Our starting design is a nanobody, a single antibody domain of 118 residues, and it sits against one face of a bacterial protein, the probable molybdenum cofactor guanylyltransferase. Enzymes of this family attach a guanine nucleotide to the molybdenum cofactor. Here are the two chains, each numbered straight along the sequence as shown.

The target: MESISVFILIGGRNKRFGSAKWGAKINTHTVIERILRTCVIFDKIFLIGKKQPNDLIHLPFLKDMLEINAPINGLYTALEKTTTDWILLLSCDLPLISKDILLELMNNIHKSKNIIIPKVNGRLQPTCALYNRKLKNYCFKQIKNQELSLTKFVMNHDSHYIDFSIQSETFLNMNTKNDLRAAKKILSSKMSSK

The starting nanobody: QVQLQESGGGLVQAGGSLRLSCAGSGRTFSIFLMAWFRQAPGKEREFVSSILIKDGITVYRDSVKGRFTIARDNAANAVYLQMNSLKPEDTAVYYCAAFDIEELKDYWGQGTQVTVSS

The predicted pose of the binder on its target:
């Protein structure tokens, strides 16, 4: 099985959300606790952000290497620091992501594709995707050219897309307190599937 | 469920060394991370060092980097903190902690005193 490092983007406080998303509770557990439990299948786990939160001081942390405020900085940081050929970039904006989704991404690693990425109802999920470390210099070049879109990065490279539209609830994007409430409702309705 | 027992504390002169041990017993198979914290009188408990059990990645508080080394012995269910170049500021009760990823619970030892005299 391919050895994979996961890099979790914790970000800073989101103005629409009003507090740090990684610390929001869904039932009895924080978003970061849920994501860490999902990620135990990976060989190495790191957090990436601008500043290490005091509540997460005990976890491996990498500061964004470049002076830009965009998720592509996290991708570049992961590709520069990785000791594995493949990395997972994963955002705390996806609090309901499951092991089954991540395992399916891993099962689709190709020798000829450098990106394995979900597509959900026509939308790419670049912060829940596998990237090959050979993309580092391309990532840096795109940043230097002032193109900060991860979606454009994915579209400009050899990518394998996996349609997860049937599992769209698992990809709930949490940007607001209403989204947090939606996440809680979805999880409560699925407690018996555990 | 998980019980932690620290040992190895004591009195040492500045510049000296100590090695702390933390032995875990009970249901330890889902422990994700083990850590050392410390608390000086009148101060809040502060992080010192941690190690992820699966991959061995270590984290250190900046003020102890280069002086302290955390290591694990998975067969003995134990972690160690080698403390070199000790300073009076390192005087504290040192606590071992373990974080269970399946239950999402913290477990804490009772602490061991480290005193560094000038």
């Amino acid at each position: 099985m391919e050895s994979i490092s996961v890099f979790i983007l914790i970000g800073g406080r989101n103005k629409r959300f009003g507090s740090a998303k990684w610390g929001a509770k869904i039932n009895t557990h924080t978003v970061i606790e849920r994501i860490l439990r999902t990620c135990v299948i990976f060989d190495k786990i790191f957090l990436i952000g601008k500043k290490q939160p005091n509540d997460l001081i005990h976890l491996p942390f990498l500061k964004d290497m470049l002076e830009i405020n965009a998720p592509i900085n996290g991708l570049y940081t992961a590709l520069e620091k990785t000791t594995t050929d493949w990395i997972l970039l994963l955002s705390c904006d996806l609090p309901l992501i499951s092991k089954d989704i991540l395992l399916e991404l891993m099962n689709n690693i190709h020798k000829s594709k450098n990106i394995i990425i979900p597509k959900v109802n026509g939308r790419l999920q670049p912060t829940c995707a596998l990237y090959n470390r050979k993309l580092k210099n391309y990532c840096f070049k795109q940043i230097k050219n002032q193109e900060l879109s991860l979606t454009k990065f994915v579209m400009n490279h050899d990518s394998h897309y996996i349609d997860f539209s049937i599992q769209s609830e698992t990809f709930l994007n949490m940007n607001t307190k209403n989204d947090l409430r939606a996440a809680k409702k979805i999880l409560s309705s699925k407690m018996s599937s555990k | 469920q998980v019980q932690l027992q620290e040992s190895g504390g004591g009195l040492v002169q500045a510049g000296g060394s100590l090695r702390l041990s933390c032995a875990g017993s009970g249901r330890t198979f889902s422990i994700f991370l083990m850590a050392w914290f410390r608390q000086a009188p009148g101060k809040e408990r502060e992080f010192v060092s941690s190690i992820l059990i699966k991959d061995g990645i270590t984290v250190y508080r900046d003020s102890v980097k280069g002086r302290f080394t955390i290591a694990r012995d998975n067969a003995a269910n134990a972690v160690y903190l080698q403390m070199n170049s000790l300073k009076p500021e390192d005087t504290a009760v040192y606590y071992c902690a373990a974080f269970d990823i399946e239950e999402l619970k913290d477990y804490w030892g009772q602490g061991t005193q480290v005193t560094v005299s000038s």

Keep one thing in mind throughout: the structures are computed models, and whenever I speak of binding, I mean a calculated forecast and not a measurement.

So how does it sit? Think of three patches on the target. The first is helical, with Glu33, Leu36, Arg37 and Val40. The nanobody's third loop, CDR3, covers it: Ile101 lies against Leu36, Arg37 and Val40, Leu104 reaches His29, Glu33 and Arg37, and the backbone of Glu102 hydrogen-bonds to Arg37. The second patch runs from Val40 through Ile45. Here the side chain of Lys54, in CDR2, hydrogen-bonds to the backbone of Val40 and Phe42, while Asp55 rests on Lys44. The third is the loop from Ile57 to Pro60. Leu33 and Phe47 pack there, Ser50 hydrogen-bonds to the backbone of His58, and Leu52, Ile57 and Val59 all meet Pro60. This design is our first parent.

The first mutant carries the swap Ile57 to Trp, in CDR2. Its computed binding goes down sharply, and the parent stays. In the parent, Ile57 packs on the target's Lys44, Phe46 and Pro60. With Trp, the model no longer settles on a placement, so there are no new contacts to read. A likely reason is bulk: Trp is much larger than Ile, and the space beside Pro60 may not take it.

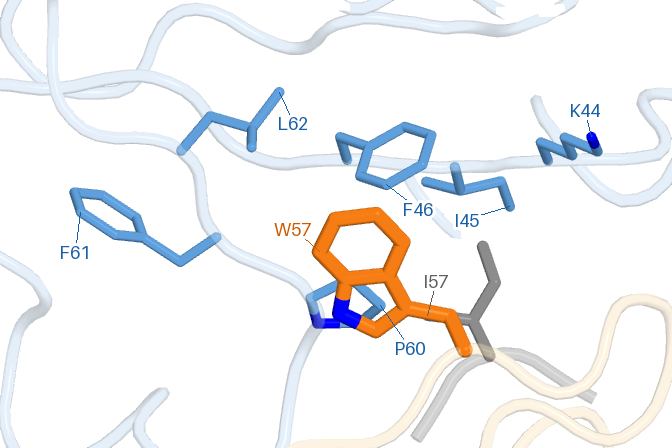
Ile57 to Trp, with the old side chain in gray, the new one in orange, and target residues including Lys44, Phe46 and Pro60 in blue. Only one of the repeated predictions is pictured each time, with dashes for its possible hydrogen bonds; the description keeps to bonds found in a majority of the models.

Next, in CDR3, the swap is Glu102 to Tyr. This mutant ranks far lower than the parent, which we keep. Glu102 sits beside the target's Arg37 and hydrogen-bonds to it through its backbone. The Tyr version has no dependable pose. The backbone is still there after the swap, so the lost bond alone doesn't explain much. Perhaps the negative charge matters, since it suits a neighbour as positive as Arg37.

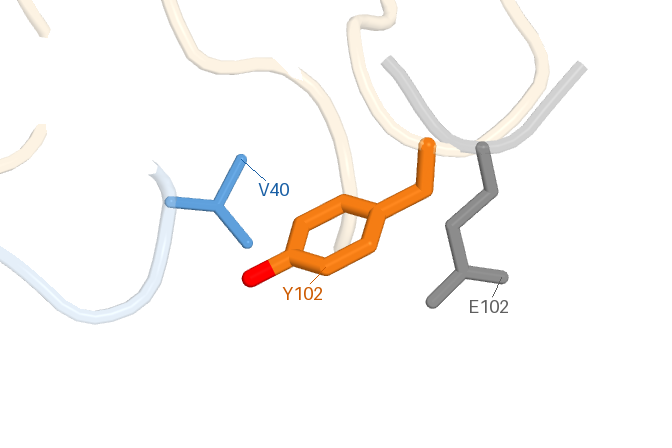
Glu102 to Tyr, shown with the target's Val40.

One position back, the swap is Ile101 to Thr. The modelled interaction gets much weaker, and the parent is unchanged. Ile101 lies on Leu36, Val40 and the side chain of Arg37. Thr gives no settled pose. It is smaller and more polar than Ile, which probably suits this largely greasy patch less well.

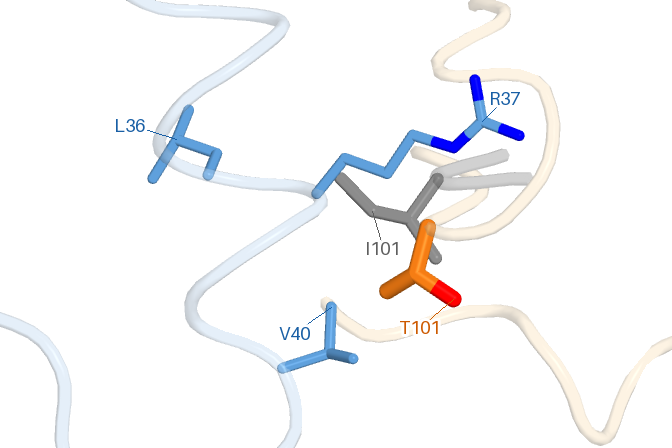
Ile101 to Thr, beside the target's Leu36, Arg37 and Val40.

Back in CDR2, we take Val59 to Ile. It is a far poorer predicted binder, so the parent holds. Val59 packs on Pro60 of the target; with Ile there, the model cannot place the nanobody with confidence. Ile is only slightly larger than Val, so the likeliest reading is a tight fit, though the drop is surprisingly big for so small a change.

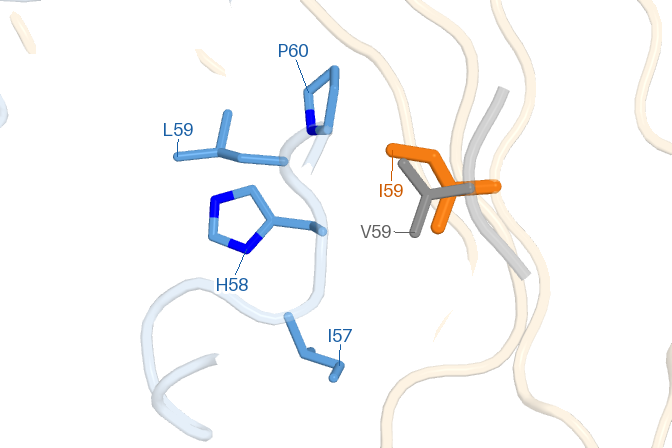
Val59 to Ile, near the target's Ile57, His58, Leu59 and Pro60.

In CDR3 again, the swap is Phe99 to Tyr. This one ranks higher than the parent and becomes the new parent. The contacts are thin on both sides of the change: Phe99 only grazes His58 of the target, and Tyr99 only grazes Glu33. The two side chains differ by a single hydroxyl. Nothing in these contacts really accounts for the gain, so let's leave it unexplained.

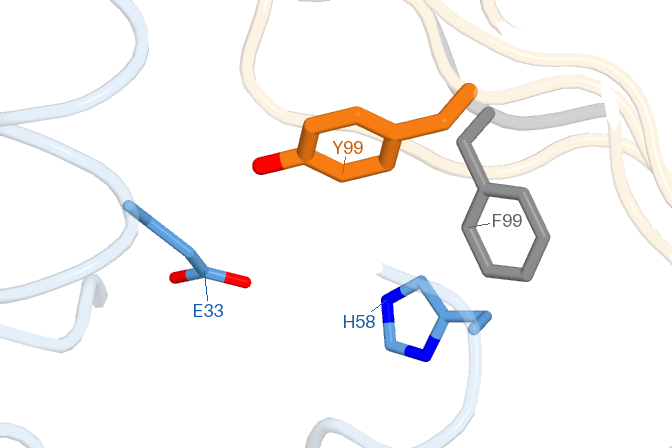
Phe99 to Tyr, with the target's Glu33 and His58.

On this Tyr99 parent, the next swap is Lys54 to Leu, in CDR2. The predicted effect is strongly negative, and the parent stays. The Lys54 side chain hydrogen-bonds to the backbone of Val40 and Phe42 on the target. Leu leaves us without a reliable pose. The plain inference is that a Leu side chain cannot hydrogen-bond, so those backbone groups lose their partner.

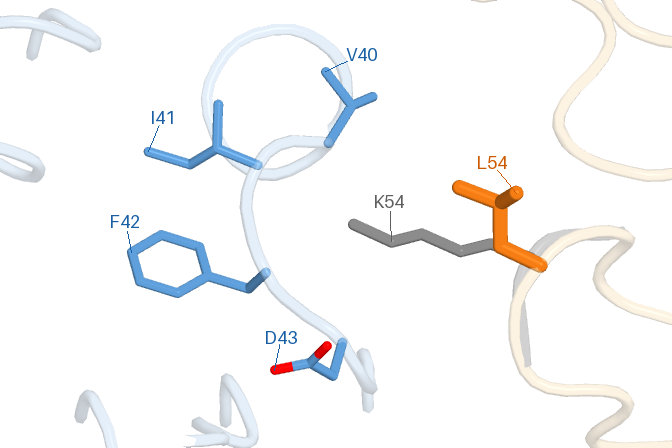
Lys54 to Leu, against the target's Val40, Ile41, Phe42 and Asp43.

Val59 to Ile now comes round again, this time with Tyr99 in the background. Computed binding falls steeply once more, and the parent is kept. Here we do get contacts to read. Ile59 packs on Leu59 and Pro60 of the target, just as Val59 does. Elsewhere, the backbone of Leu104 gains a hydrogen bond to His29, while Asp55 loses its packing on Lys44. That loss may contribute, but these contacts don't explain so large a drop.

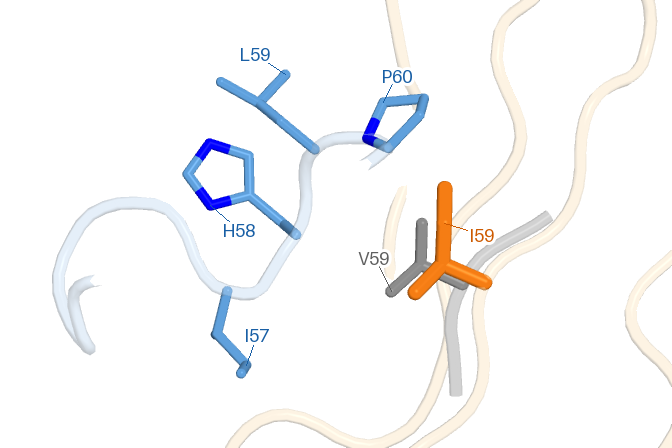
Val59 to Ile in the Tyr99 background, with the target's Ile57, His58, Leu59 and Pro60.

Next we have Ser50 to Gly, also in CDR2. The mutant is a much poorer predicted binder than the parent, which carries on. Ser50 uses its side chain to hydrogen-bond to the backbone of His58 on the target. Gly has no side chain to offer, and the model finds no trustworthy placement. Losing that polar partner is the simplest explanation.

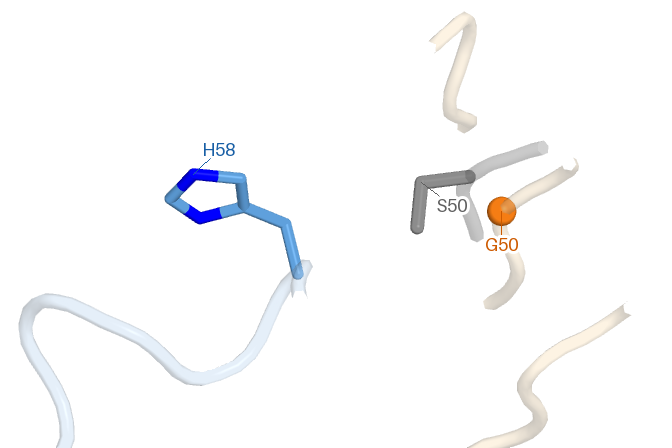
Ser50 to Gly, facing the target's His58.

We return to position 57 for the swap Ile57 to Thr. The modelled interaction gets stronger, and this mutant is the new parent. Ile57 touches Lys44, Phe46 and Pro60 of the target; Thr57 keeps only Pro60. Next door, Asp55 now forms a salt bridge with Lys44. Thr is smaller than Ile, and much smaller than the Trp we saw here, so the gain may come from easing the fit and letting that charge pair form.

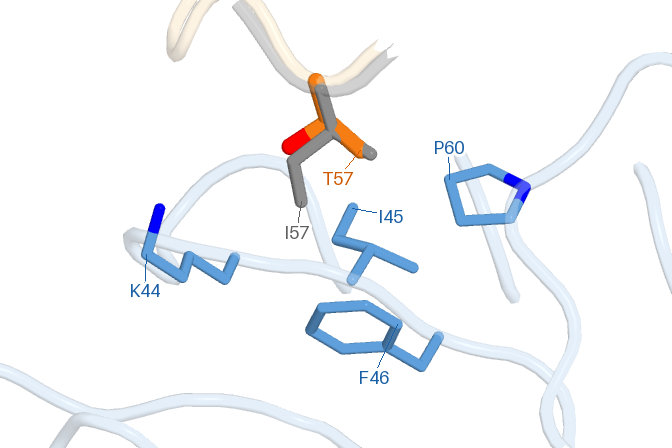
Ile57 to Thr, with the target's Lys44, Ile45, Phe46 and Pro60.

With Tyr99 and Thr57 in place, the swap is Leu104 to Lys, in CDR3. It ranks far lower, and the parent stands. Leu104 packs on His29, Glu33 and Arg37. Lys104 still packs on His29 and Glu33, but it brings a positive charge close to the target's Lys25, and like charges repel. Glu102 gains a salt bridge with Arg37, yet Asp55 loses its own with Lys44, and Ile101 comes away from Val40.

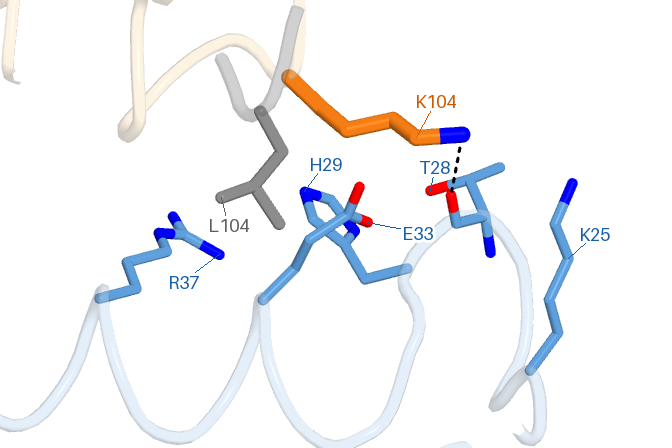
Leu104 to Lys, among the target's Lys25, Thr28, His29, Glu33 and Arg37.

In CDR2, we go from Asp55 to Gln. This is a better predicted binder, and it becomes the parent. Asp55 has a salt bridge with the target's Lys44, and Gln55 gives that up. In return, its side chain hydrogen-bonds to the backbone of Val40 and Phe42 and packs on Asp43, Lys44 and Ile45, while its own backbone hydrogen-bonds to Lys44. Lys54 lets go of Phe42 but keeps Val40. Gln is longer than Asp and uncharged, and its wider set of contacts seems to repay the lost charge pair.

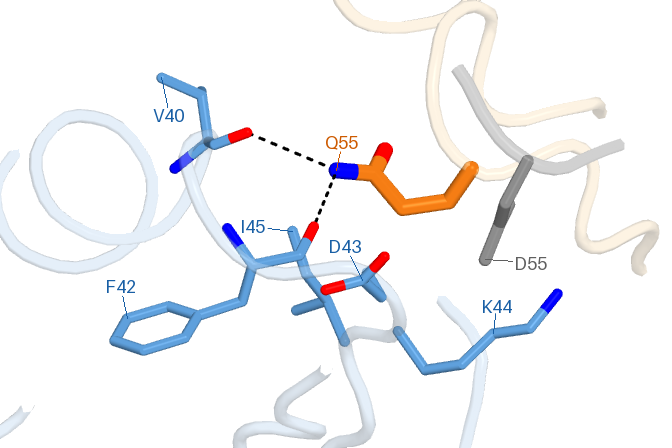
Asp55 to Gln, along the target's Val40, Phe42, Asp43, Lys44 and Ile45.

At the same position, the swap is now Gln55 to Gly. Computed binding drops a long way, and the parent remains. All the hydrogen bonds made by Gln55 disappear, and Gly55 is left with only a faint touch on Asp43 and Lys44 of the target. That fits the idea that the side chain itself does much of the work here.

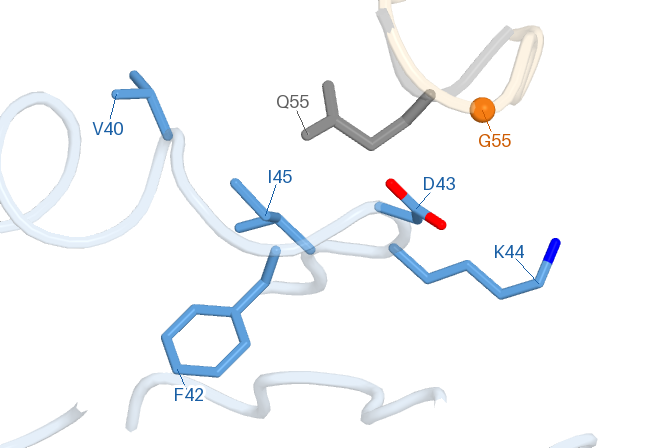
Gln55 to Gly, by the target's Val40, Phe42, Asp43, Lys44 and Ile45.

Over in CDR3, consider Ile101 to Leu. The mutant comes out level with the parent, so the parent is retained. Ile101 packs on Leu36, Arg37 and Val40; Leu101 keeps the first two and trades Val40 for Glu33. Phe32 also picks up Leu59 of the target, while Val59 lets go of His58. Ile and Leu are equally greasy and about the same size, which probably explains the tie, whereas the more polar Thr fares far worse.

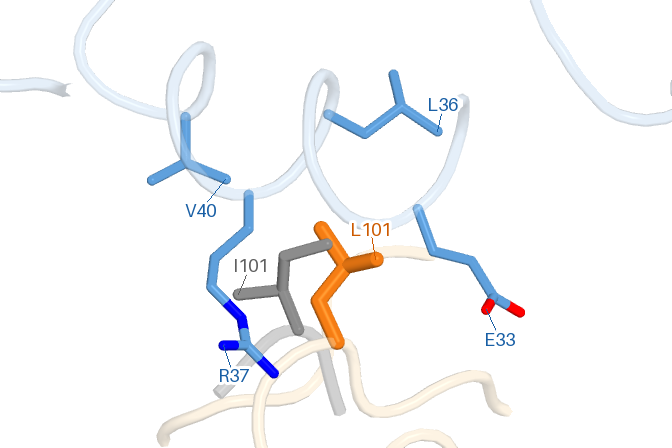
Ile101 to Leu, over the target's Glu33, Leu36, Arg37 and Val40.

Now the swap is Tyr99 to Phe, which puts the original residue back. The predicted effect is close to nil, and the parent stays. In this parent, Tyr99 packs on the target's Glu33, while Phe99 has no lasting contact with the target. Phe32 gains Leu59. So the advantage Tyr showed earlier does not reappear in this background, and the Glu33 contact seems to count for little.

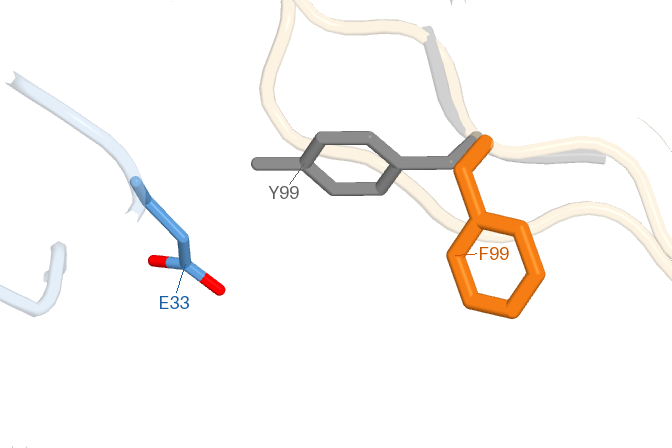
Tyr99 to Phe, near the target's Glu33.

In CDR2, the swap is Leu52 to Arg. The modelled interaction becomes far weaker, and we keep the parent. Leu52 packs on Pro60 of the target. With Arg, no pose can be trusted. A charged side chain is probably a poor match for a greasy proline.

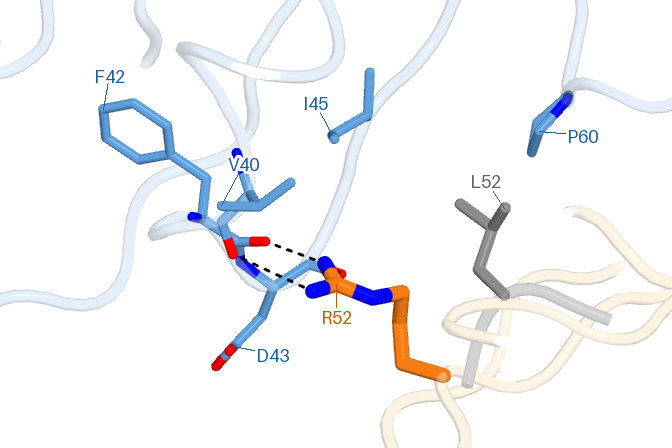
Leu52 to Arg, around the target's Val40, Phe42, Asp43, Ile45 and Pro60.

Position 99 again, with Tyr99 to Gln. It ranks about even with the parent, which continues. Gln99 holds no stable contact with the target, so the packing on Glu33 goes, and Ile101 also loses Val40. Tyr, Phe and Gln all score alike here, which suggests a site the interface hardly depends on.

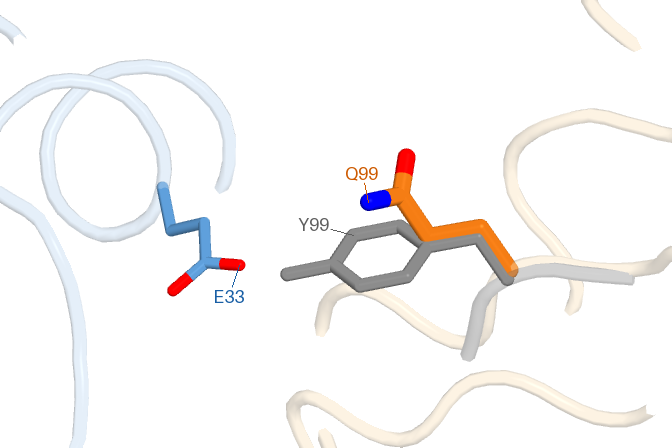
Tyr99 to Gln, beside the target's Glu33.

Next is Leu52 to Asn. This mutant is a far poorer predicted binder, and the parent holds its place. The packing of Leu52 on Pro60 has no readable replacement, because the model does not commit to a pose. Asn is polar like Arg but uncharged, so polarity alone may be enough to spoil this spot.

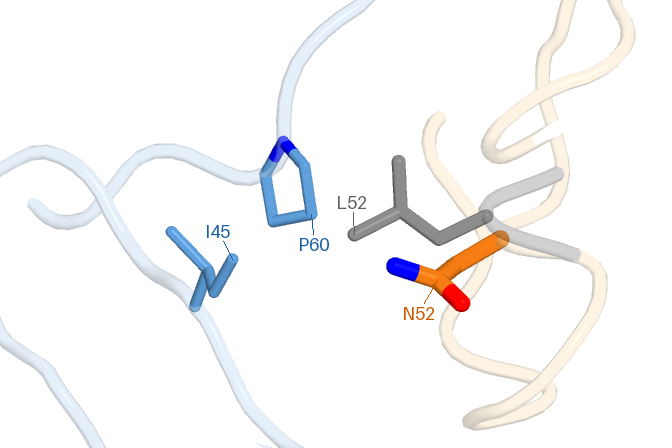
Leu52 to Asn, with the target's Ile45 and Pro60.

At the same residue, we have Leu52 to Phe. It ranks far below the parent, which stays as it is. Phe52 actually touches more of the target: Ile45 and Leu59 as well as Pro60. Ser50 gains packing on His58, and the backbone of Ile101 gains a hydrogen bond to Arg37. Against that, Phe32 leaves Ile45, and Gln55 loses its backbone hydrogen bond to Lys44 and its packing there. Phe is greasy but bulkier than Leu, so it may be crowding its neighbours.

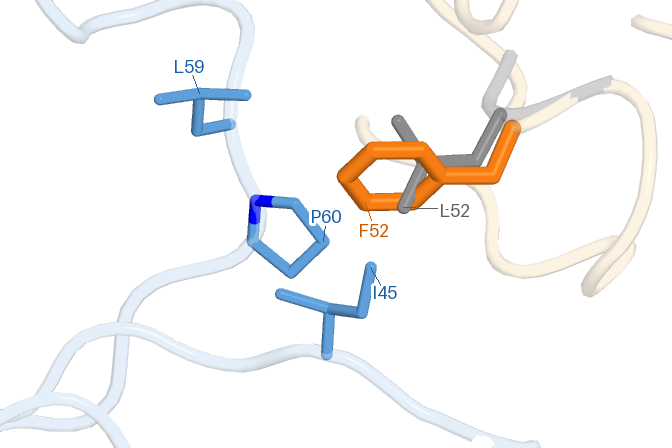
Leu52 to Phe, against the target's Ile45, Leu59 and Pro60.

That was the last mutant, so the parent we are holding is the best design overall. It differs from the start by three swaps, Phe99 to Tyr, Ile57 to Thr and Asp55 to Gln, and it ranks far higher than the starting design. Its modelled interface is a confident one, and Glu102 now forms a salt bridge with Arg37 of the target.

The final nanobody: QVQLQESGGGLVQAGGSLRLSCAGSGRTFSIFLMAWFRQAPGKEREFVSSILIKQGTTVYRDSVKGRFTIARDNAANAVYLQMNSLKPEDTAVYYCAAYDIEELKDYWGQGTQVTVSS

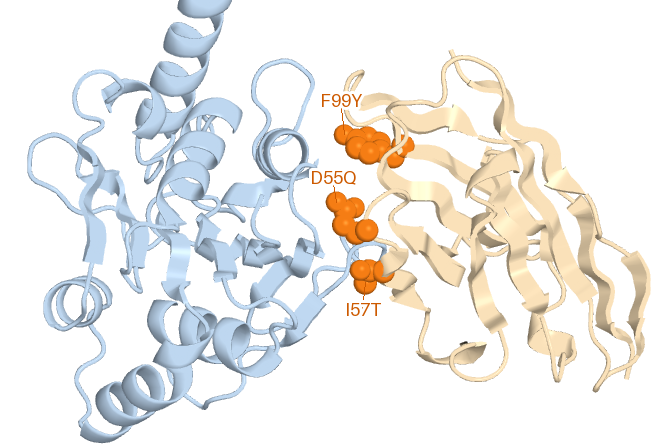
The whole final complex, target in pale blue and nanobody in pale orange, with the three changed side chains, Thr57, Gln55 and Tyr99, as orange spheres.

So what does this target want from a binder? Over the helix, the predictions favor a greasy, branched side chain at 101, where Ile and Leu do equally well and Thr does not. They favor Leu over Lys at 104, near Lys25, and Glu over Tyr at 102, next to Arg37.

Along the stretch from Val40 to Ile45, they favor side chains that can hydrogen-bond to the target's backbone: Lys at 54, and Gln at 55, which outranks Asp, while Gly there does badly.

Around His58 and Pro60, size and polarity both seem to matter. The predictions favor Ser at 50 over Gly, and Leu at 52 over Arg, Asn or Phe. Val is favored over Ile at 59 in both backgrounds tried, for reasons the contacts don't settle. At 57, the small Thr beats Ile, and Trp is best avoided.

Position 99 is the loose one. Tyr helps early on, but later Phe and Gln match it, so the predictions give no firm preference there. Whether any of these nanobodies really binds is still an open question, and only an experiment can answer it.